Biochemist: This site on a JAB domain-containing protein from a Gemmatimonadales bacterium mixes small and hydrophobic residues with arginines. How does a binder cover the greasy surface while accommodating so much positive charge?

The target is: MTRAAVLGVALLALGASRAPRAFRFEPDAQAELRRLWVASSEAKTERVACLTGDIRGDTVRVTRILPLTGWADSLTASARQSLDTCAPPRWQGTVHTHVALRDGTRPYSRFSGADRGVNRIWWRRWKVDGVFCVLFSATDAYCEIDGPRGLAIFPRSTY

The starting 63-residue minibinder is: NREEEKQEYIEFAFEHAEYAKKHNSKAAVEFVEEFLEVFREEFKGEENVEDIYEYVLKLLKEI

Here is the predicted structure of the unmutated complex.
């Protein structure tokens, strides 16, 4: 809180770099995300996609996604593919799914440490703010904007 | 919590180092090296961070 509040105050003091206040998915992205969730849920495996949108205003808008084809069971291959494929300027970040396991374990509704680490590789590599989401239900996503300007968290964004 | 998050980073690093070794993959080695730098920076000053960093790098060099 205190350190994040200090960083947020510094960004707001500049005015032009104010943190976004809202986050939404546009209709095309919503439809694409719903298909991604269904595919992931039916397969009981994580799925990954690139995402793009507009992060310049007070509202971050996700406009499209591109599911990564050829996704393998290997976590390493999926993470590496997303870093290479989901690059700016065409893409602004990534989204993946946290579906329920066969044993009924509830979906994890935030980034794991591993997820957070991969997101940070992305923006350290490209040196721009990225948009990173994880779908944790058929209707909701956890999203972060992370990058040189700092971190903004949207813990529940409906798609 | 912070300690749980740290363990998740550690597990991820070992899993991907094992993958890189199993597949003799230079691309996977580079990925793990990048991840280790993020890990070291994120948990700077905490217990065993440098030890884990060095150990995983040693495993990667055996590839």
């Amino acid at each position: 809180m205190t350190r994040a509040a200090v960083l947020g105050v510094a960004l707001l003091a500049l005015g032009a770099s104010r943190a976004p206040r809202a986050f939404r998915f546009e209709p095309d992205a919503q439809a694409e995300l719903r298909r991604l969730w269904v595919a992931s849920s039916e397969a009981k495996t994580e799925r990954v996609a690139c995402l793009t949108g507009d992060i310049r205003g007070d509202t971050v808008r996700v406009t499209r996604i591109l599911p990564l084809t050829g996704w393998a069971d290997s976590l390493t291959a999926s993470a590496r593919q997303s870093l290479d494929t989901c690059a700016p300027p065409r893409w602004q970040g990534t989204v993946h799914t946290h579906v329920a396991l066969r044993d009924g374990t509830r979906p994890y509704s935030r980034f794991s440490g591993a997820d957070r680490g991969v997101n940070r590789i992305w923006w350290r590599r490209w040196k721009v703010d990225g948009v990173f989401c994880v779908l944790f239900s058929a209707t909701d996503a956890y999203c972060e904007i992370d990058g040189p300007r700092g971190l903004a968290i949207f813990p529940r964004s409906t798609y | 919590n912070r300690e749980e998050e740290k363990q998740e980073y550690i597990e991820f690093a070992f899993e991907h180092a094992e993958y890189a070794k199993k597949h003799n993959s230079k691309a996977a080695v580079e990925f793990v090296e990048e991840f280790l730098e993020v890990f070291r920076e994120e948990f700077k000053g905490e217990e065993n961070v440098e030890d884990i960093y060095e150990y995983v790098l040693k495993l990667l060099k055996e590839i």

Structural biologist: It lays its first two helices across the site. All structures and binding effects here are computed predictions, not laboratory measurements.

Biochemist: What does E5→H do in the binder's first helix?

Structural biologist: E5 rests against target G113 and forms a salt bridge with target R116. Predicted affinity falls sharply, and the variant cannot be placed reliably. Histidine is mostly neutral, so it probably cannot replace that charge pair. The start remains the working design.

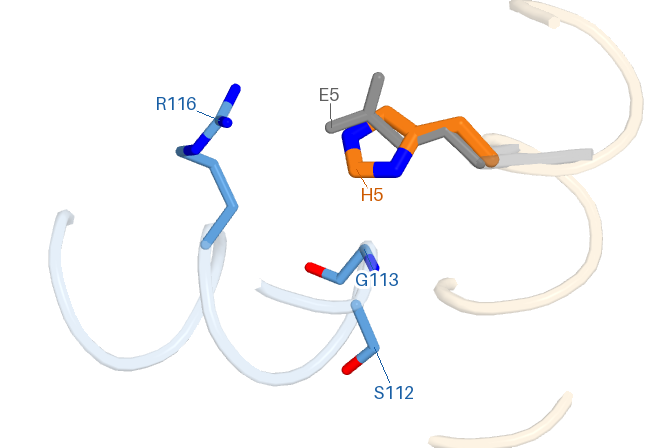
E5→H overlaid on the earlier pose near target S112, G113 and R116, with the old side chain gray, the new one orange and target residues blue. Only one of the repeated predictions is pictured each time, with dashes for its possible hydrogen bonds; the text counts only contacts that most of the models share.

Biochemist: And Y9→R with A27→E?

Structural biologist: Y9 covers target G113 and G117, while A27, in helix 2, grazes target R80. Predicted binding is improved, and both mutations are kept. R9 adds a hydrogen bond to the G113 backbone, despite lying near the target's positive R120, and E27 settles against R80. Either could account for the gain.

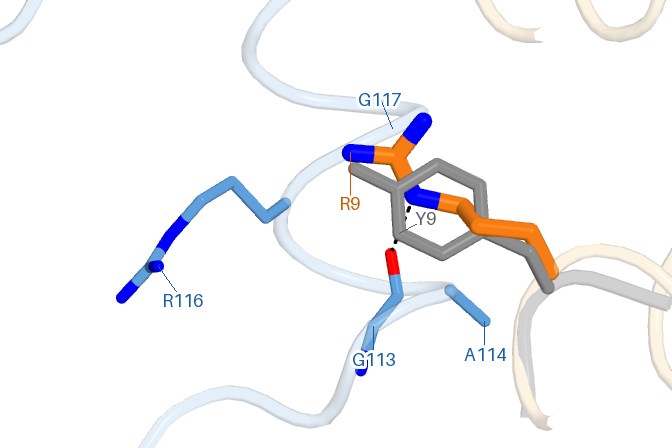
Y9→R with target G113, A114, R116 and G117.

Biochemist: What about E8→D and E41→R?

Structural biologist: E8 in helix 1 hydrogen-bonds to the backbone of target G113, and E41 in helix 2 pairs with target R124. This variant is much less likely to bind, by the model, and has no dependable pose. Aspartate may be too short, or arginine may repel R124.

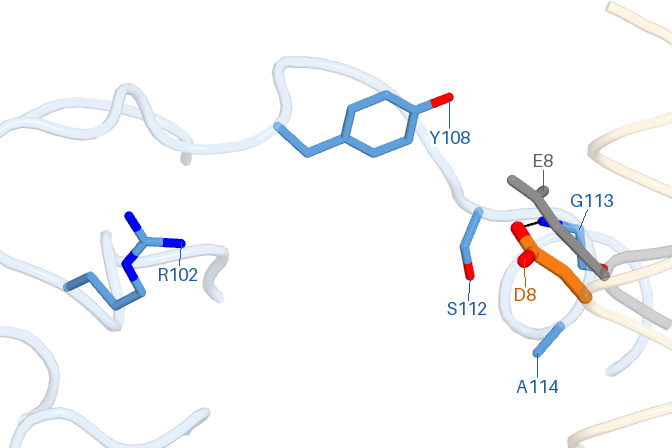
E8→D with target S112, G113 and A114.

Biochemist: Suppose E27→K reverses that position's charge?

Structural biologist: E27 lies against target R80. Predicted binding is essentially unchanged, so E27 stays. Lysine lies there too, suggesting that this contact depends little on charge.

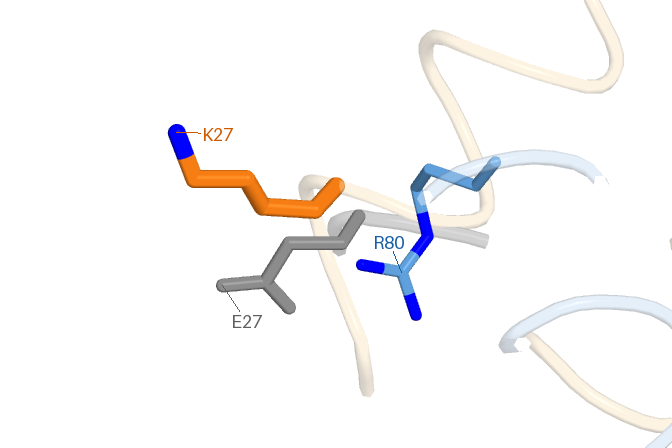
E27→K beside target R80.

Biochemist: How do E4→R and E5→K fare?

Structural biologist: Early in helix 1, E4 brushes target Y108, while E5 meets target G113 and bridges to R116. The predicted effect is strongly negative, with no convincing complex. Positive charges near R116 are a likely cause, consistent with the histidine variant, though E4's share is unknown.

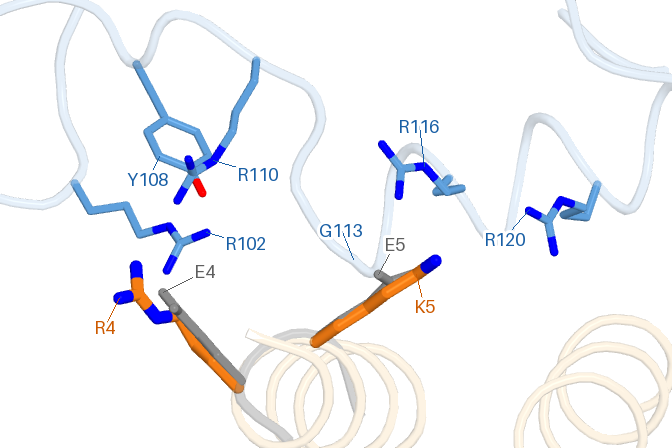
E4→R and E5→K overlaid on the earlier pose near target Y108, G113 and R116.

Biochemist: What if E27→K comes with E33→K?

Structural biologist: E27 touches target R80, whereas E33, also in helix 2, has no stable target partner. Predicted affinity rises, and both enter the working design. K27 still touches R80, and K33 finds no partner. Since E27→K alone is neutral, E33→K seems to matter, alone or in combination, but the contacts don't show why.

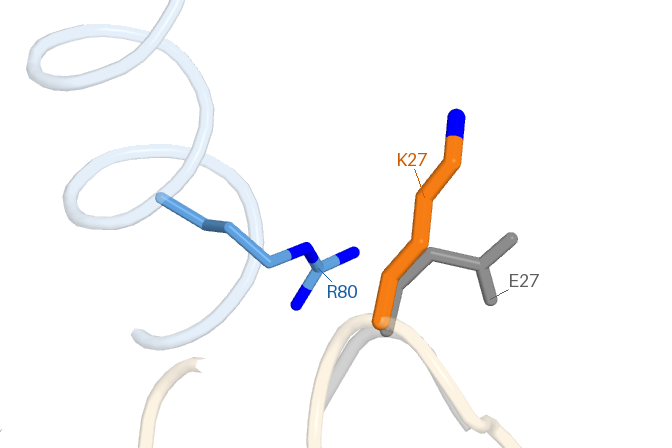
E27→K with target R80.

Biochemist: And A28→T with V32→T, in the same helix?

Structural biologist: A28 skims target T76 and R80; V32 makes no lasting target contact. The pair is predicted to strengthen binding and is carried forward. T28 only grazes R80, T32 stays off the target, and binder H16 loses a hydrogen bond to T76, so the interface offers no clear explanation.

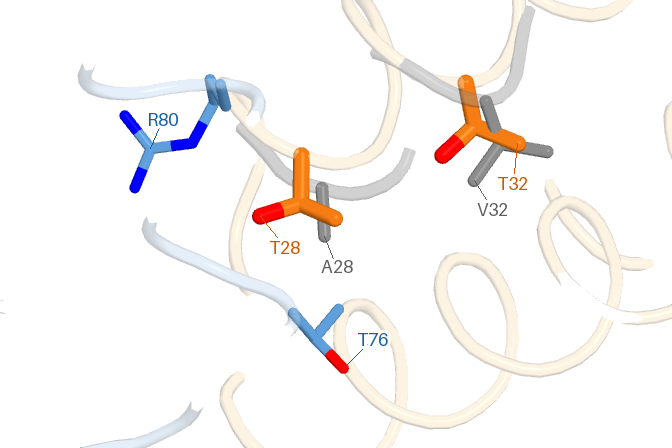
A28→T and V32→T with target T76 and R80.

Biochemist: What happens with F31→W and E41→Y?

Structural biologist: F31 in helix 2 nestles among target A79, R80, L83 and I121, and E41 pairs with target R124. Predicted binding is greatly reduced, and no trustworthy pose emerges. Tryptophan may crowd the patch, or the missing negative charge may be responsible.

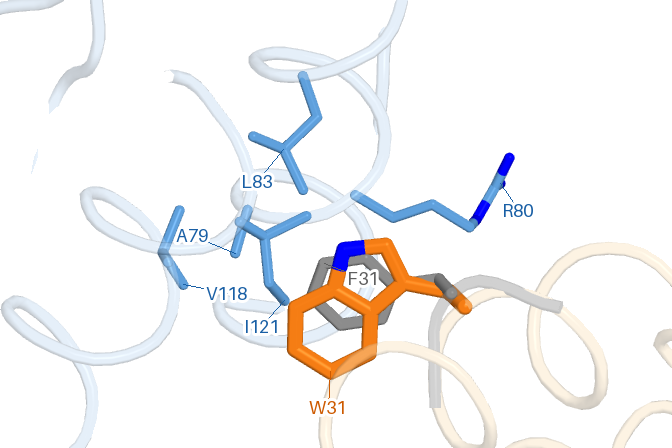
F31→W among target A79, R80, L83, V118 and I121.

Biochemist: What about restoring two starting residues, with R9→Y and K27→A?

Structural biologist: R9 contacts target G113, R116 and G117, and K27 touches target R80. Predicted affinity falls, so R9 and K27 stay. Tyrosine hydrogen-bonds to the backbone of G117 instead of G113 and misses R116, while alanine still meets R80. Arginine's reach may suit this stretch better, although neither mutation is isolated.

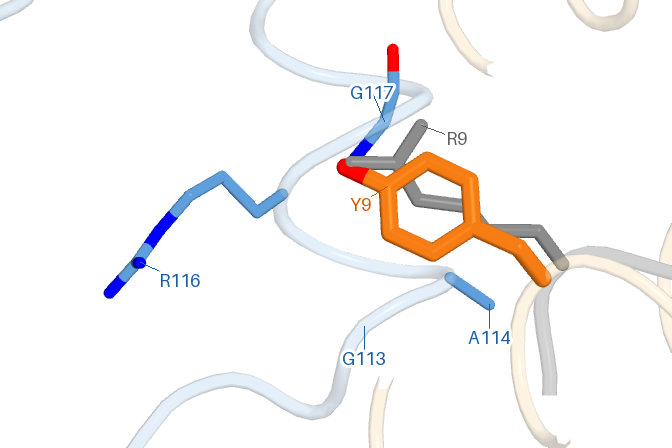
R9→Y with target G113, A114, R116 and G117.

Biochemist: And E15→R with Y19→I, along helix 1?

Structural biologist: E15 just reaches target T76, and Y19 leans on it. The predicted effect is about neutral, leaving the working design as it is. Both replacements make similar contacts, so T76 may not need an aromatic neighbor.

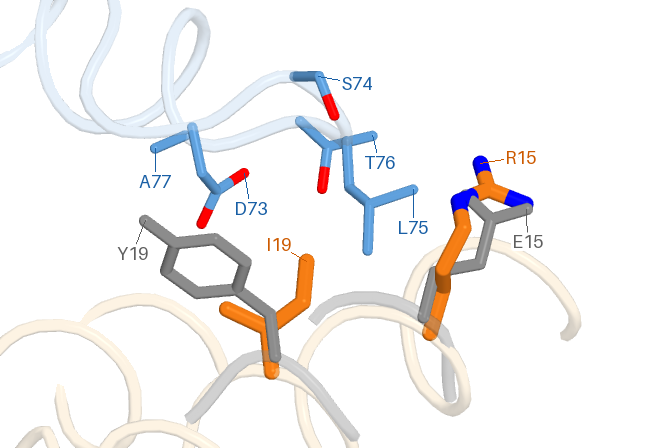
E15→R and Y19→I with target D73, S74, T76 and A77.

Biochemist: What do F35→W and V38→Y do in helix 2?

Structural biologist: F35 covers target A114, G117, V118 and I121; V38 meets target R120 and I121. Together the mutations are predicted to weaken binding severely. W35 keeps the same partners, Y38 trades R120 for target R124, and binder R9 loses its backbone hydrogen bond. The extra bulk may pry the surfaces apart.

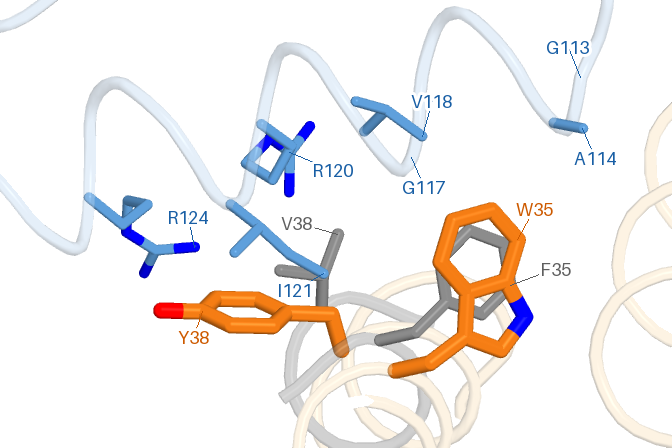
F35→W and V38→Y with target A114, G117, V118, R120, I121 and R124.

Biochemist: How about H16→S alone?

Structural biologist: H16 in helix 1 sits against target T76 and hydrogen-bonds to its backbone. The variant is more likely to bind, by the model, and becomes the working design. Serine still touches T76, binder F12 gains contact with target L75 and T76, and binder T28 hydrogen-bonds to target R80. A smaller residue plausibly lets its neighbors seat better.

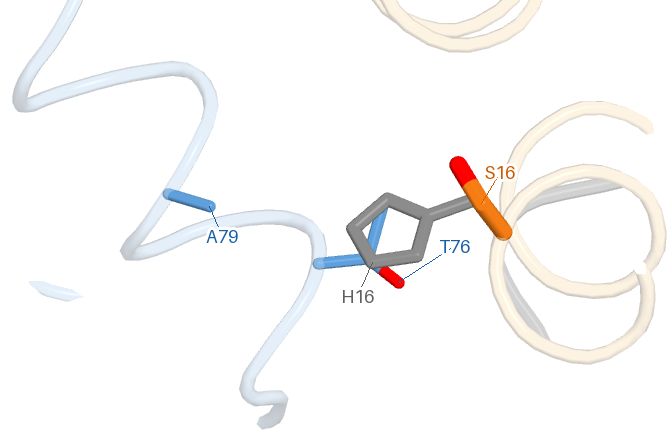
H16→S beside target T76 and A79.

Biochemist: What follows from E34→K with E42→I?

Structural biologist: In helix 2, E34 touches target I121 and forms a salt bridge with target R125, while E42 only brushes target R120. Predicted affinity falls steeply, and the binder's placement becomes uncertain. Lysine facing R125 is a likely cause, though E42→I may contribute.

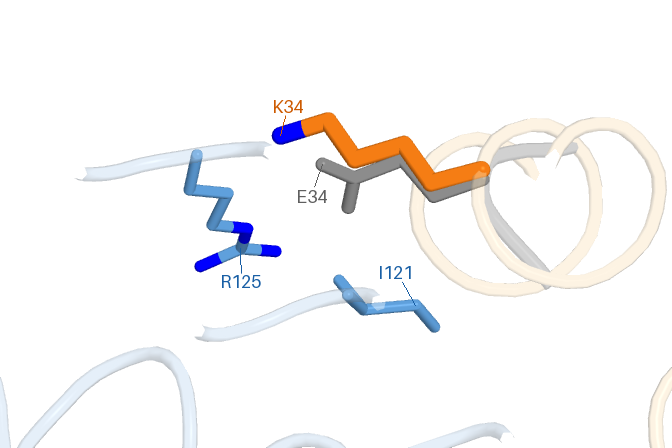
E34→K overlaid on the earlier pose beside target I121 and R125.

Biochemist: And F31→L?

Structural biologist: F31 now spans target T76, A79, R80, L83, V118 and I121. Predicted binding is reduced. Leucine retains only R80, so the ring's breadth probably matters beyond simple hydrophobicity.

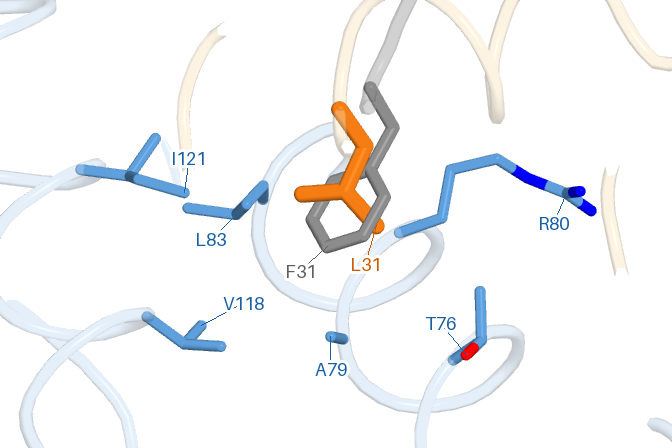
F31→L among target T76, A79, R80, L83, V118 and I121.

Biochemist: What does E34→T do by itself?

Structural biologist: E34 lies against target I121 and pairs with target R125. The predicted effect is negative. Threonine keeps I121 but loses R125, which suggests that glutamate's length and charge are useful here.

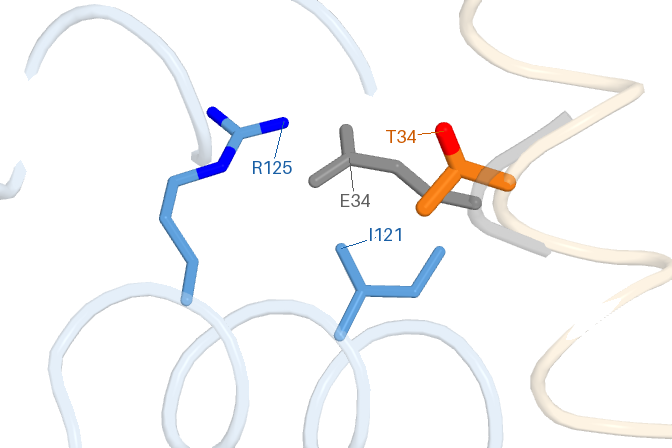
E34→T with target I121 and R125.

Biochemist: And F12→W with E34→Q?

Structural biologist: F12 in helix 1 covers target L75, T76 and A114, and E34 has its bridge to target R125. Predicted affinity falls a long way. W12 also reaches target A79 and V118, but binder S16 and Y19 lose T76, and Q34 offers R125 only a hydrogen bond. Displaced neighbors or the lost charge could outweigh the added contact.

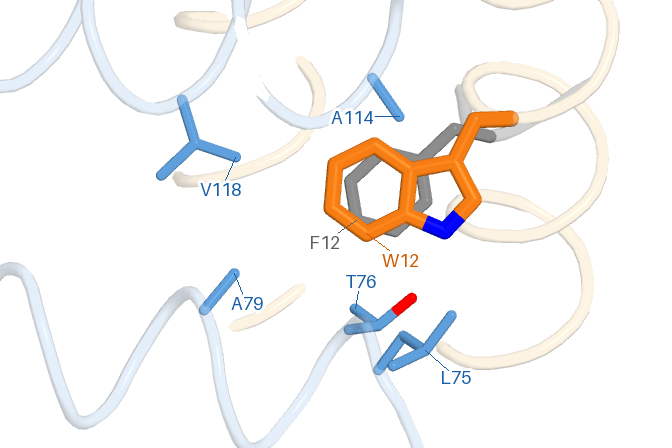
F12→W among target L75, T76, A79, A114 and V118.

Biochemist: How does E8→L fare?

Structural biologist: E8 hydrogen-bonds to the target backbone at G113. The mutation is predicted to weaken binding greatly. Leucine scarcely reaches G113, and its side chain cannot accept a hydrogen bond, which probably explains the loss.

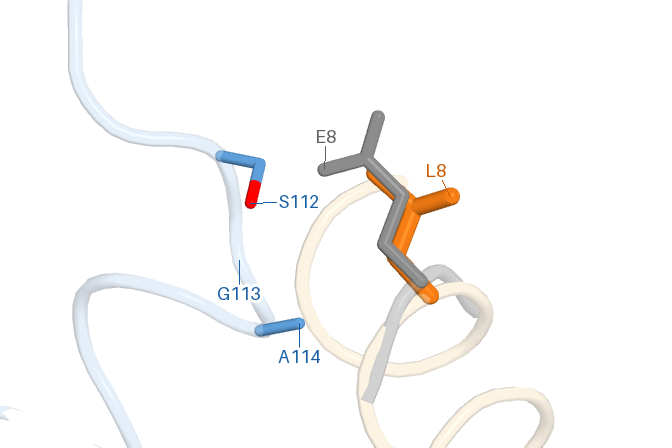
E8→L beside target S112, G113 and A114.

Biochemist: What about T28→Q with E34→Y?

Structural biologist: T28 hydrogen-bonds to target R80, and E34 pairs with target R125. By the model, this variant is far less likely to bind. Q28 keeps the R80 bond and adds one to the backbone of target T76, but Y34 touches only target I121. Losing R125 may again be costly, as may binder Y19 and F31 slipping off T76.

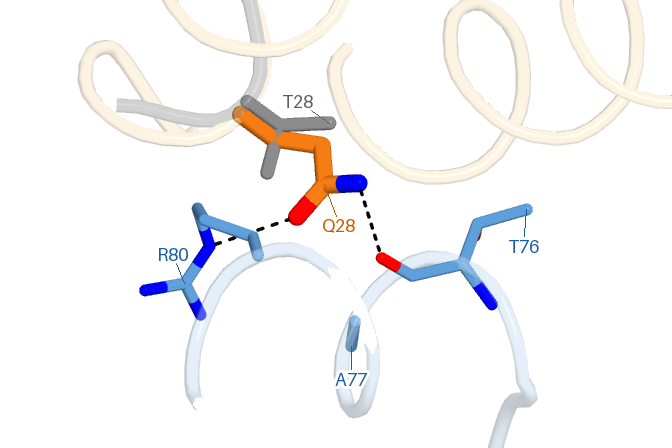
T28→Q with target T76, A77 and R80.

Biochemist: And K58→E with I63→V?

Structural biologist: Neither K58 in helix 3 nor I63 at the chain's end steadily contacts the target. Predicted binding is about the same, and neither mutation is kept. The replacements also lack target partners, presumably why they matter little.

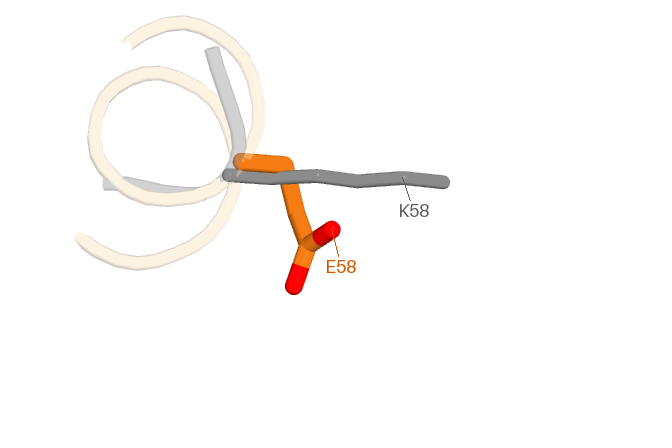
K58→E, with no target residue near enough to draw.

Biochemist: Which design is best overall?

Structural biologist: The one carrying Y9→R, H16→S, A27→K, A28→T, V32→T and E33→K. Its predicted binding is greatly improved over the start, and its interface is modelled with confidence.

Its sequence is: NREEEKQERIEFAFESAEYAKKHNSKKTVEFTKEFLEVFREEFKGEENVEDIYEYVLKLLKEI

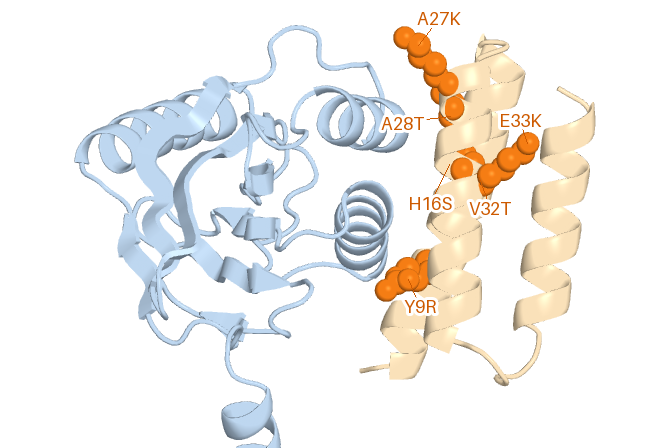
The final complex, with the target pale blue, the binder pale orange and side chains that differ from the start as orange spheres.

Biochemist: So what does this target want from a binder?

Structural biologist: The predictions favor a hydrophobic center of binder F12, F31, F35 and V38, covering target L75, L83, A114, V118 and I121. Around it they favor glutamates at binder positions 5 and 34, facing target R116 and R125, plus E8 and R9 to hydrogen-bond with the target's G113 backbone. Small S16 suits target T76, and T28 reaches target R80, while binder position 27 tolerates either charge.

They argue against replacing those glutamates or shrinking F31 to leucine. Larger aromatics in the center and loss of binder E41 also look unfavorable, though that evidence comes only from paired mutations.